# Designing a minibinder for a Bifidobacterium nucleotidyltransferase family protein

The target is a nucleotidyltransferase family protein from Bifidobacterium.

Target sequence: MTRMMSVSEHVKTADDAPSMAAEHRAEQADLTPGRIASVARPIALRNRVSELYLFGSMARGEGKADSDIDFIYQFAPDANPQIDLIALRDELEHAFGRSVDLVRKTYVTDSQHDRLRELQRVLFANSITSKPMFRIV

Starting binder: QELFEDFSEEELLELADFFYWLLRKNKDLSEKKFLADGFIFILDENGDVYIIDKNGNVGKFSKSYLEEFRRRQ

The predicted pose of the binder on its target:
Amino acid sequence: MTRMMSVSEHVKTADDAPSMAAEHRAEQADLTPGRIASVARPIALRNRVSELYLFGSMARGEGKADSDIDFIYQFAPDANPQIDLIALRDELEHAFGRSVDLVRKTYVTDSQHDRLRELQRVLFANSITSKPMFRIV
Amino acid sequence: QELFEDFSEEELLELADFFYWLLRKNKDLSEKKFLADGFIFILDENGDVYIIDKNGNVGKFSKSYLEEFRRRQ
Repeated sequence: MTRMMSVSEHVKTADDAPSMAAEHRAEQADLTPGRIASVARPIALRNRVSELYLFGSMARGEGKADSDIDFIYQFAPDANPQIDLIALRDELEHAFGRSVDLVRKTYVTDSQHDRLRELQRVLFANSITSKPMFRIV
Repeated sequence: QELFEDFSEEELLELADFFYWLLRKNKDLSEKKFLADGFIFILDENGDVYIIDKNGNVGKFSKSYLEEFRRRQ
């Protein structure tokens, strides 16, 4: 059985990143984790997100103008995930002017029953947990 | 000839495709090697994927084969 890695073991808060006064040009070059956090946090909170983490190339400072912005999310218990996920994605993509990938926290943390899906999950989890991520919410 | 006891050829192809996509998404296309549940996944410089199972059996999935599979999805 593949060991599940806790997302929290490798997480920094967005407060640890240098903070820049954010302008609403989040789709511009030079997006930093701090800028992403300042734009994403109010969006996440109004869409009933209880946890939000930045991961991937933008978290590593390796993002390019055409890079997706990658988040891990968890909704609060009172959310309607089917509707609220659509709104969350739309608002984040509008604010940043680029594609946003949203991965549910339980996909990373919870074993799958199907062996194929479980191996895919382990590959994904291994690819992100050895690298920095930033907690936004 | 079965390359792996745990997965069909179609399932292995799906795993190879997922692995390739994951590396492309991370924009790190240098040679890569991942370990997952006793399997070894490798992307070589030509874009070919290798999967090595727990017993050392090796499957190769060429870039062009993966592109054909992706078009079927």

Nothing here is measured in a lab: a computer model predicts every structure and judges every effect.

## The binder's second strand and the loops

What happens when the starting binder, our first parent, takes E11→K in helix 1 and F41→T in strand 2?

Result: Predicted affinity decreases sharply, and the model cannot place the mutant with confidence. In the parent, E11 rests against target L116, and the F41 ring covers target L119 and L123. Threonine may be too short and polar to cover those leucines, although the charge reversal at position 11 could also contribute.

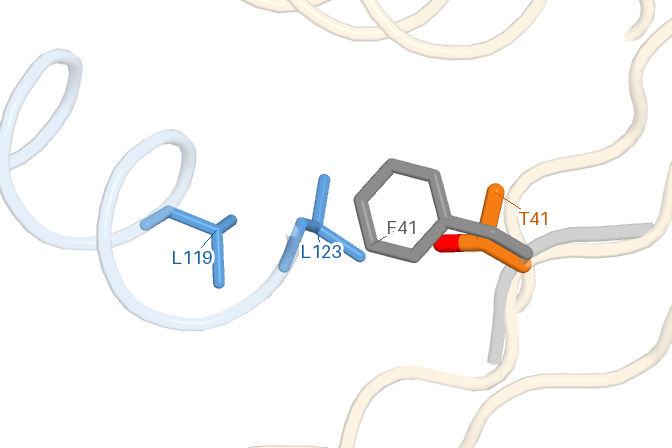
F41→T, laid onto the parent's pose beside target L119 and L123, with the old side chain gray, the new one orange and target residues blue. Dashes in these pictures mark polar contacts in a single prediction; the discussion ignores those that don't recur across predictions.

How does the binder respond to D37→L, in the loop between its first two strands, and F39→Y in strand 2?

Result: Predicted affinity increases, and this mutant becomes the parent. D37 only grazes target T2, L119 and V122, whereas leucine settles against target E118, L119 and V122. Tyrosine keeps the contact F39 makes with target L119. Replacing a carboxylate beside hydrophobic residues and a glutamate is the likelier source of the gain, though neither substitution is tested alone.

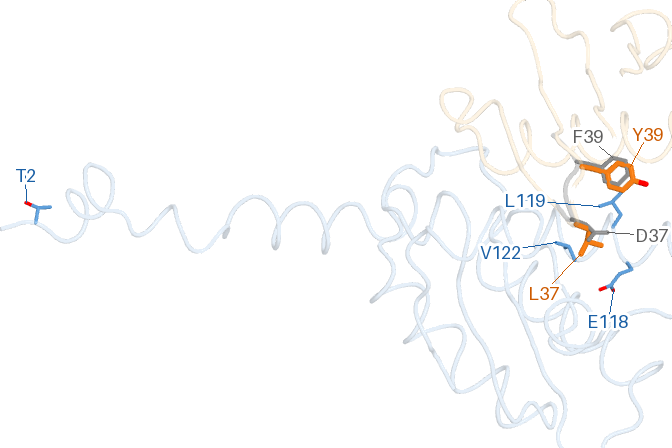
D37→L and F39→Y with target T2, E118, L119 and V122.

What about N46→D in a binder loop, together with F69→Y in helix 2?

Result: Predicted affinity is essentially unchanged, so neither substitution is kept. Both positions lack lasting contact with the target before and after. Binder F19 now leans on target L123, without an evident benefit.

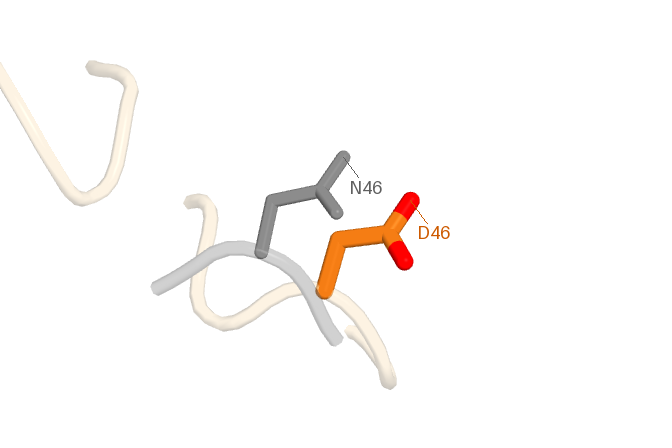
N46→D, with no target residue near enough to draw.

## Helix 1 and the neighbouring strands

Suppose the binder takes Q1→S at its N-terminus, D17→L and F19→W in helix 1, and F69→Y in helix 2. What follows?

Result: The combination is expected to enhance affinity, and all four substitutions pass into the new parent. Only position 19 meets the target: phenylalanine brushes target L123, while the larger tryptophan packs against it. Nearby, binder F18 gains target F124, and binder F34 trades target S127 for V122. Binder A36 eases off that valine, and binder L35 loses a hydrogen bond to the backbone at target N126. Better coverage of L123 is a plausible cause, but the other substitutions may share the credit.

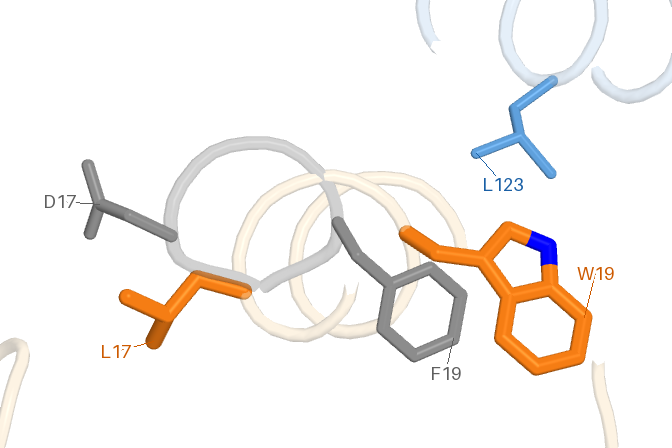
F19→W and D17→L with target L123.

What do D6→L in the binder's opening loop, E14→D and L22→V in helix 1, and F34→Y in strand 1 do together?

Result: Predicted affinity decreases steeply, and the parent stays. Leucine cannot keep the salt bridge from D6 to target R115. The shorter valine holds target F124 but loses S127, and Y34 shifts from target V122, L123 and N126 onto S127. Position 14 is marginal either way. New hydrogen bonds from binder N26 to target R60 and S127 apparently cannot offset the lost charge pairing and hydrophobic cover.

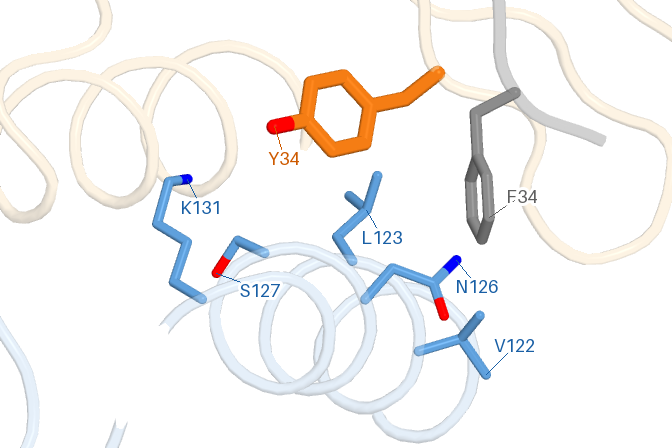
F34→Y with target V122, L123, N126, S127 and K131.

How does the binder fare with F7→M in the opening loop and E14→D, L15→Y and F18→L in helix 1?

Result: A large decrease in affinity is predicted, with no reliable docking arrangement, so the mutant is dropped. In the parent, F7 lies against target R115, L116 and L119, L15 against target L116 and L119, and F18 against target Q120, L123 and F124. Reshaping all these side chains at once probably spoils their fit to the target helix.

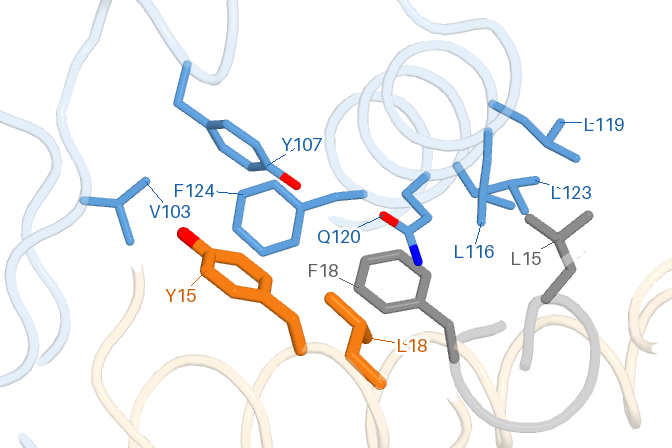
F18→L and L15→Y with target residues including L116, L119, Q120, L123 and F124.

What if the binder carries F18→Q in helix 1 and A36→L in strand 1?

Result: This pair is expected to reduce affinity greatly and is set aside. Glutamine touches target Q120 and hydrogen-bonds to its backbone, but gives up the ring's contacts with target L123 and F124. L36 reaches target L119, V122 and L123, which alanine hardly engages. Yet binder F34 and L37 lose target V122, and binder F41 loses target L119, so the extra bulk may simply displace its neighbours.

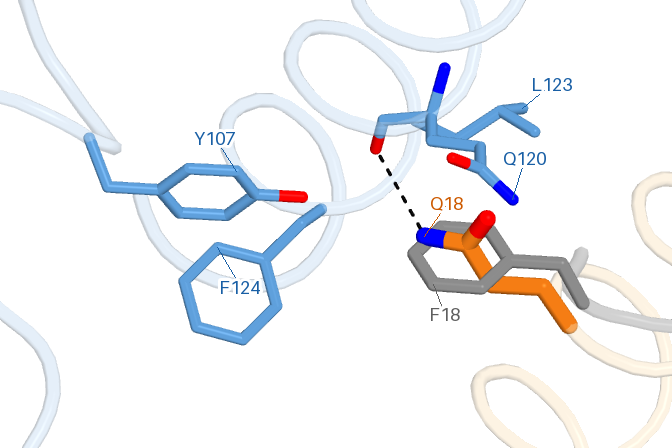
F18→Q with target Y107, Q120, L123 and F124.

Where do E14→D in helix 1 and F41→E in strand 2 take the binder?

Result: Predicted affinity decreases markedly, leaving the parent in place. Position 14 skims target L116 and Q120 with either acid. E41, however, abandons target L119 and L123, and binder Y39 also loses L119, while binder I40 and I42 move onto those leucines. The strand seems to rearrange, probably because burying a charge against leucines is costly.

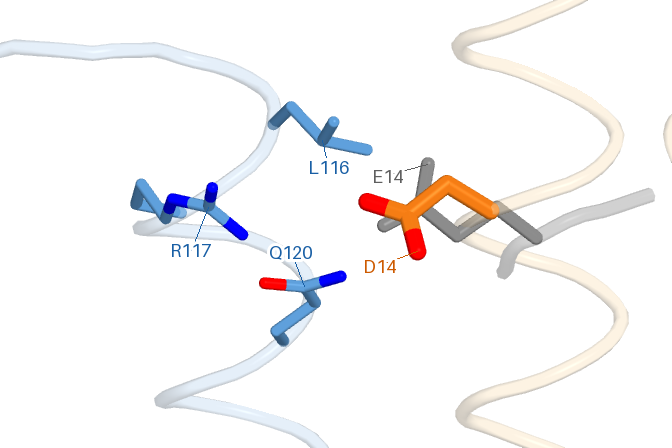
E14→D with target L116, R117 and Q120.

Now consider W21→R and R24→I, both in the binder's helix 1. Which way does the prediction move?

Result: Predicted affinity increases, and both substitutions are carried into the next parent. Neither position touches the target consistently, before or after, so the contacts do not explain the gain. An indirect effect on the binder's own helix is possible.

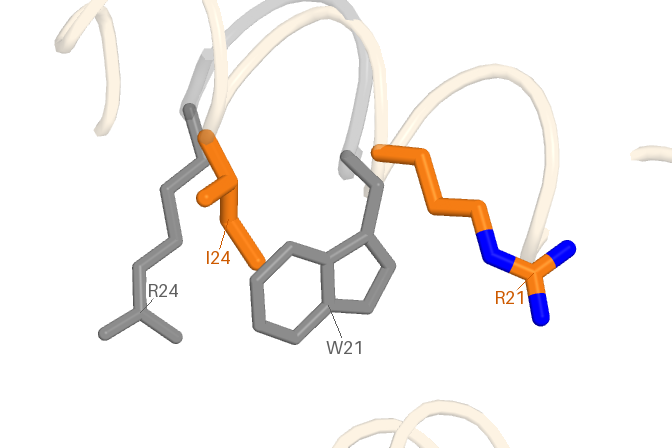
W21→R and R24→I, with no target residue near enough to draw.

## Around target L119 and L123

What comes of L22→A in the binder's helix 1 and L37→W in the loop between its first two strands?

Result: The mutant is expected to reduce affinity severely, has no dependable placement and is discarded. The parent's L22 spans target L123, F124 and S127, while its L37 fits against target E118, L119 and V122. Alanine could leave a gap at one site, and tryptophan could crowd the other. Either might be enough.

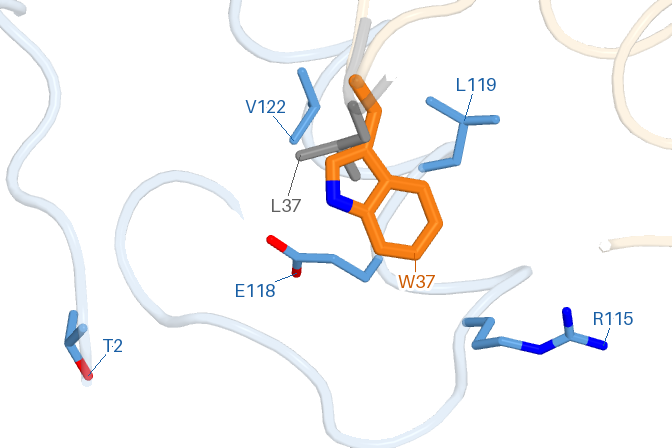
L37→W with target T2, R115, E118, L119 and V122.

And W19→Y in the binder's helix 1, paired with L35→R in strand 1?

Result: Predicted affinity decreases, so the parent is retained. Tyrosine still lies against target L123, position 35 has no stable target contact with either side chain, and binder D28 gains a salt bridge to target K131. These contacts offer no clear explanation, though tyrosine may provide less hydrophobic surface than tryptophan.

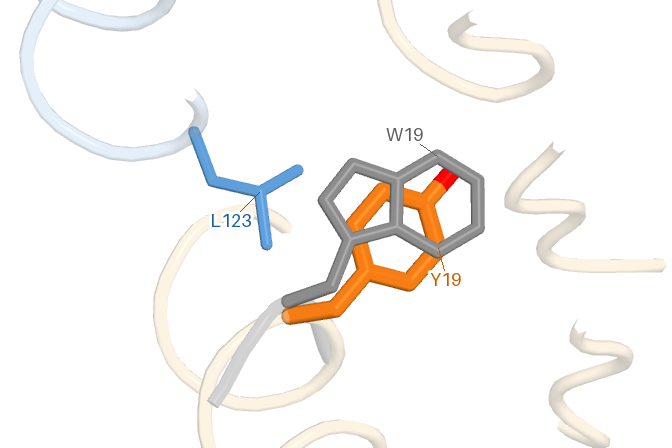
W19→Y with target L123.

What is the effect of L15→F and N26→H, both in the binder's helix 1?

Result: Predicted affinity decreases by a wide margin, and neither is adopted. Leucine sits on target L116 and L119, but phenylalanine leaves L116 for a position across target L119, Q120 and L123. Binder F7 also loses target L116, binder E14 loses its salt bridge to target R117, and binder F34 loses target N126. Position 26 makes only glancing contacts either way, while binder K25 gains a salt bridge to target D68. The bulkier ring may shift the binder's helix out of its seat.

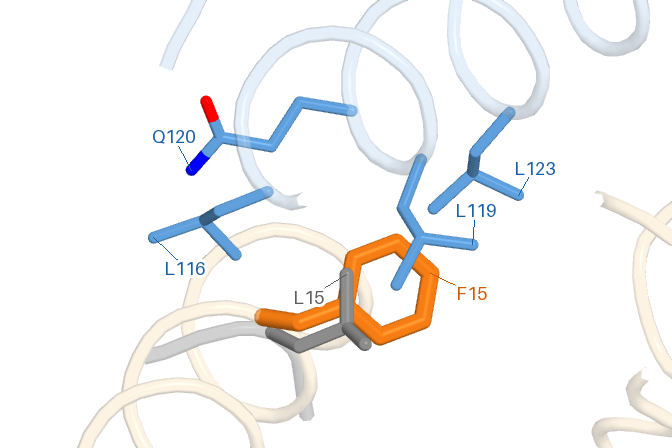
L15→F with target L116, L119, Q120 and L123.

How do E2→I near the binder's N-terminus and W19→H in helix 1 play out?

Result: They are expected to reduce affinity substantially, and the parent stands. Position 2 stays clear of the target. Histidine, smaller and more polar than tryptophan, scarcely reaches target L123, and binder F34 slips from that leucine toward target S127. Backbone hydrogen bonds appear between binder N26 and target R60 and between binder L35 and target N126, but they seem a poor trade for covering L123.

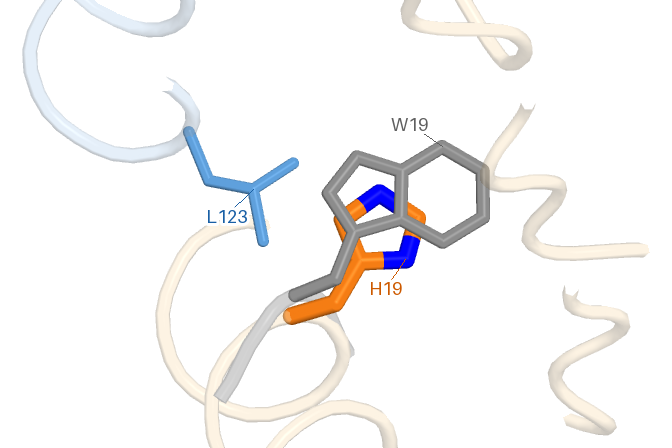
W19→H with target L123.

## The target-facing side of helix 1

What happens with F18→L and K25→M in the binder's helix 1?

Result: Predicted affinity decreases, and the mutant is not kept. Leucine preserves contact with target Q120 and L123 but misses F124. Neutral methionine loses the lysine's salt bridges to target D70 and D101, making a backbone hydrogen bond with target R60 instead. Binder E14 also parts from target R117. Both the shorter reach and the lost charge pairs could matter.

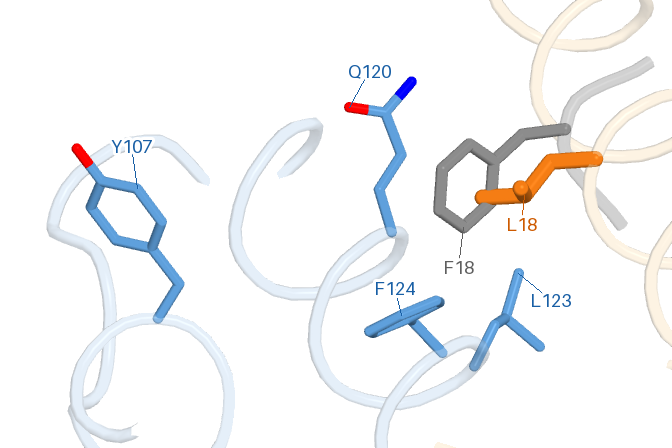
F18→L with target Y107, Q120, L123 and F124.

What should we expect from E11→F, E14→F and K25→N in the binder's helix 1, along with F41→I in strand 2?

Result: A steep decrease in affinity is predicted, with no trustworthy pose, so the parent remains. The substitutions remove the charges that pair E14 with target R117 and K25 with target D70 and D101. They also alter the side chains facing target L116, at position 11, and target L119 and L123, at position 41. Isoleucine is hydrophobic but may lack the ring's reach, though its share of the loss cannot be separated.

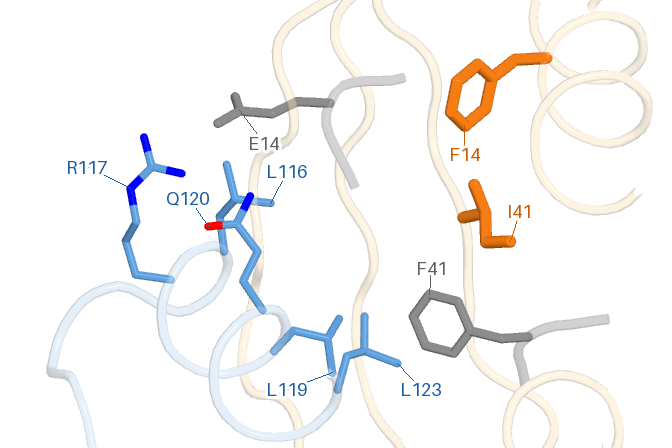
E14→F and F41→I, laid onto the parent's pose with target L116, R117, L119, Q120 and L123.

How does the binder's helix 1 respond to E14→A and F18→P?

Result: Predicted affinity decreases drastically, the model settles on no convincing complex, and the mutant is left behind. Alanine cannot form the salt bridge to target R117. Proline removes the ring that lies against target Q120, L123 and F124, and, lacking a backbone NH, probably distorts the helix as well.

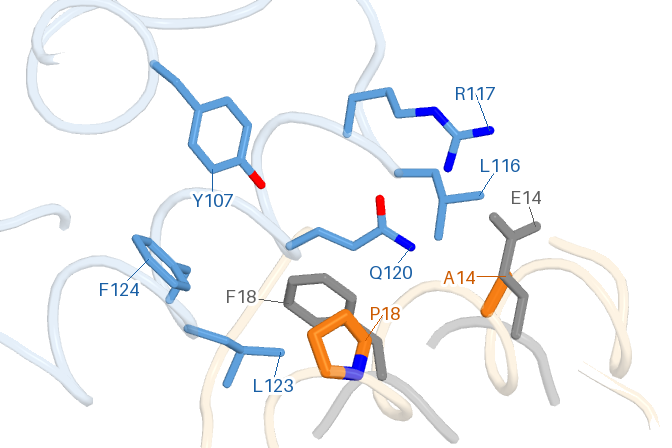
F18→P and E14→A, laid onto the parent's pose with target residues including R117, Q120, L123 and F124.

## What this target wants from a binder

The best design carries Q1→S, D17→L, F19→W, W21→R, R24→I, D37→L, F39→Y and F69→Y. Its predicted affinity is far higher than the starting binder's, and its interface is modelled with confidence.

Final binder: SELFEDFSEEELLELALFWYRLLIKNKDLSEKKFLALGYIFILDENGDVYIIDKNGNVGKFSKSYLEEYRRRQ

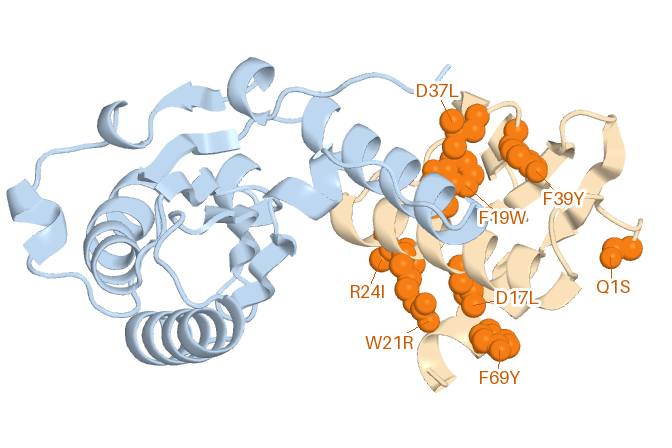
The final complex, with the target pale blue, the binder pale orange and the side chains that differ from the start as orange spheres.

The predictions favor close hydrophobic cover of the target helix bearing L116, L119, V122, L123 and F124. On the binder, that means aromatic rings at F7, F18, F34, Y39 and F41, tryptophan at 19, and leucines at 15, 22 and 37. Because every mutant combines substitutions, these preferences are inferences.

Around that patch, the predictions favor complementary charges: binder D6 with target R115, binder E14 with target R117, and binder K25 with target D70 and D101. Binder K27 and K54 remain near like charges on target K64 and R115, and neither position is tested. Positions away from the interface can also matter, as the pair R21 and I24 shows.

The predictions argue against smaller or more polar side chains at binder positions 18, 19, 22 and 41, added bulk at 15, 36 or 37, proline within helix 1, and giving up the salt bridges. New hydrogen bonds do not rescue the mutants that lose hydrophobic cover.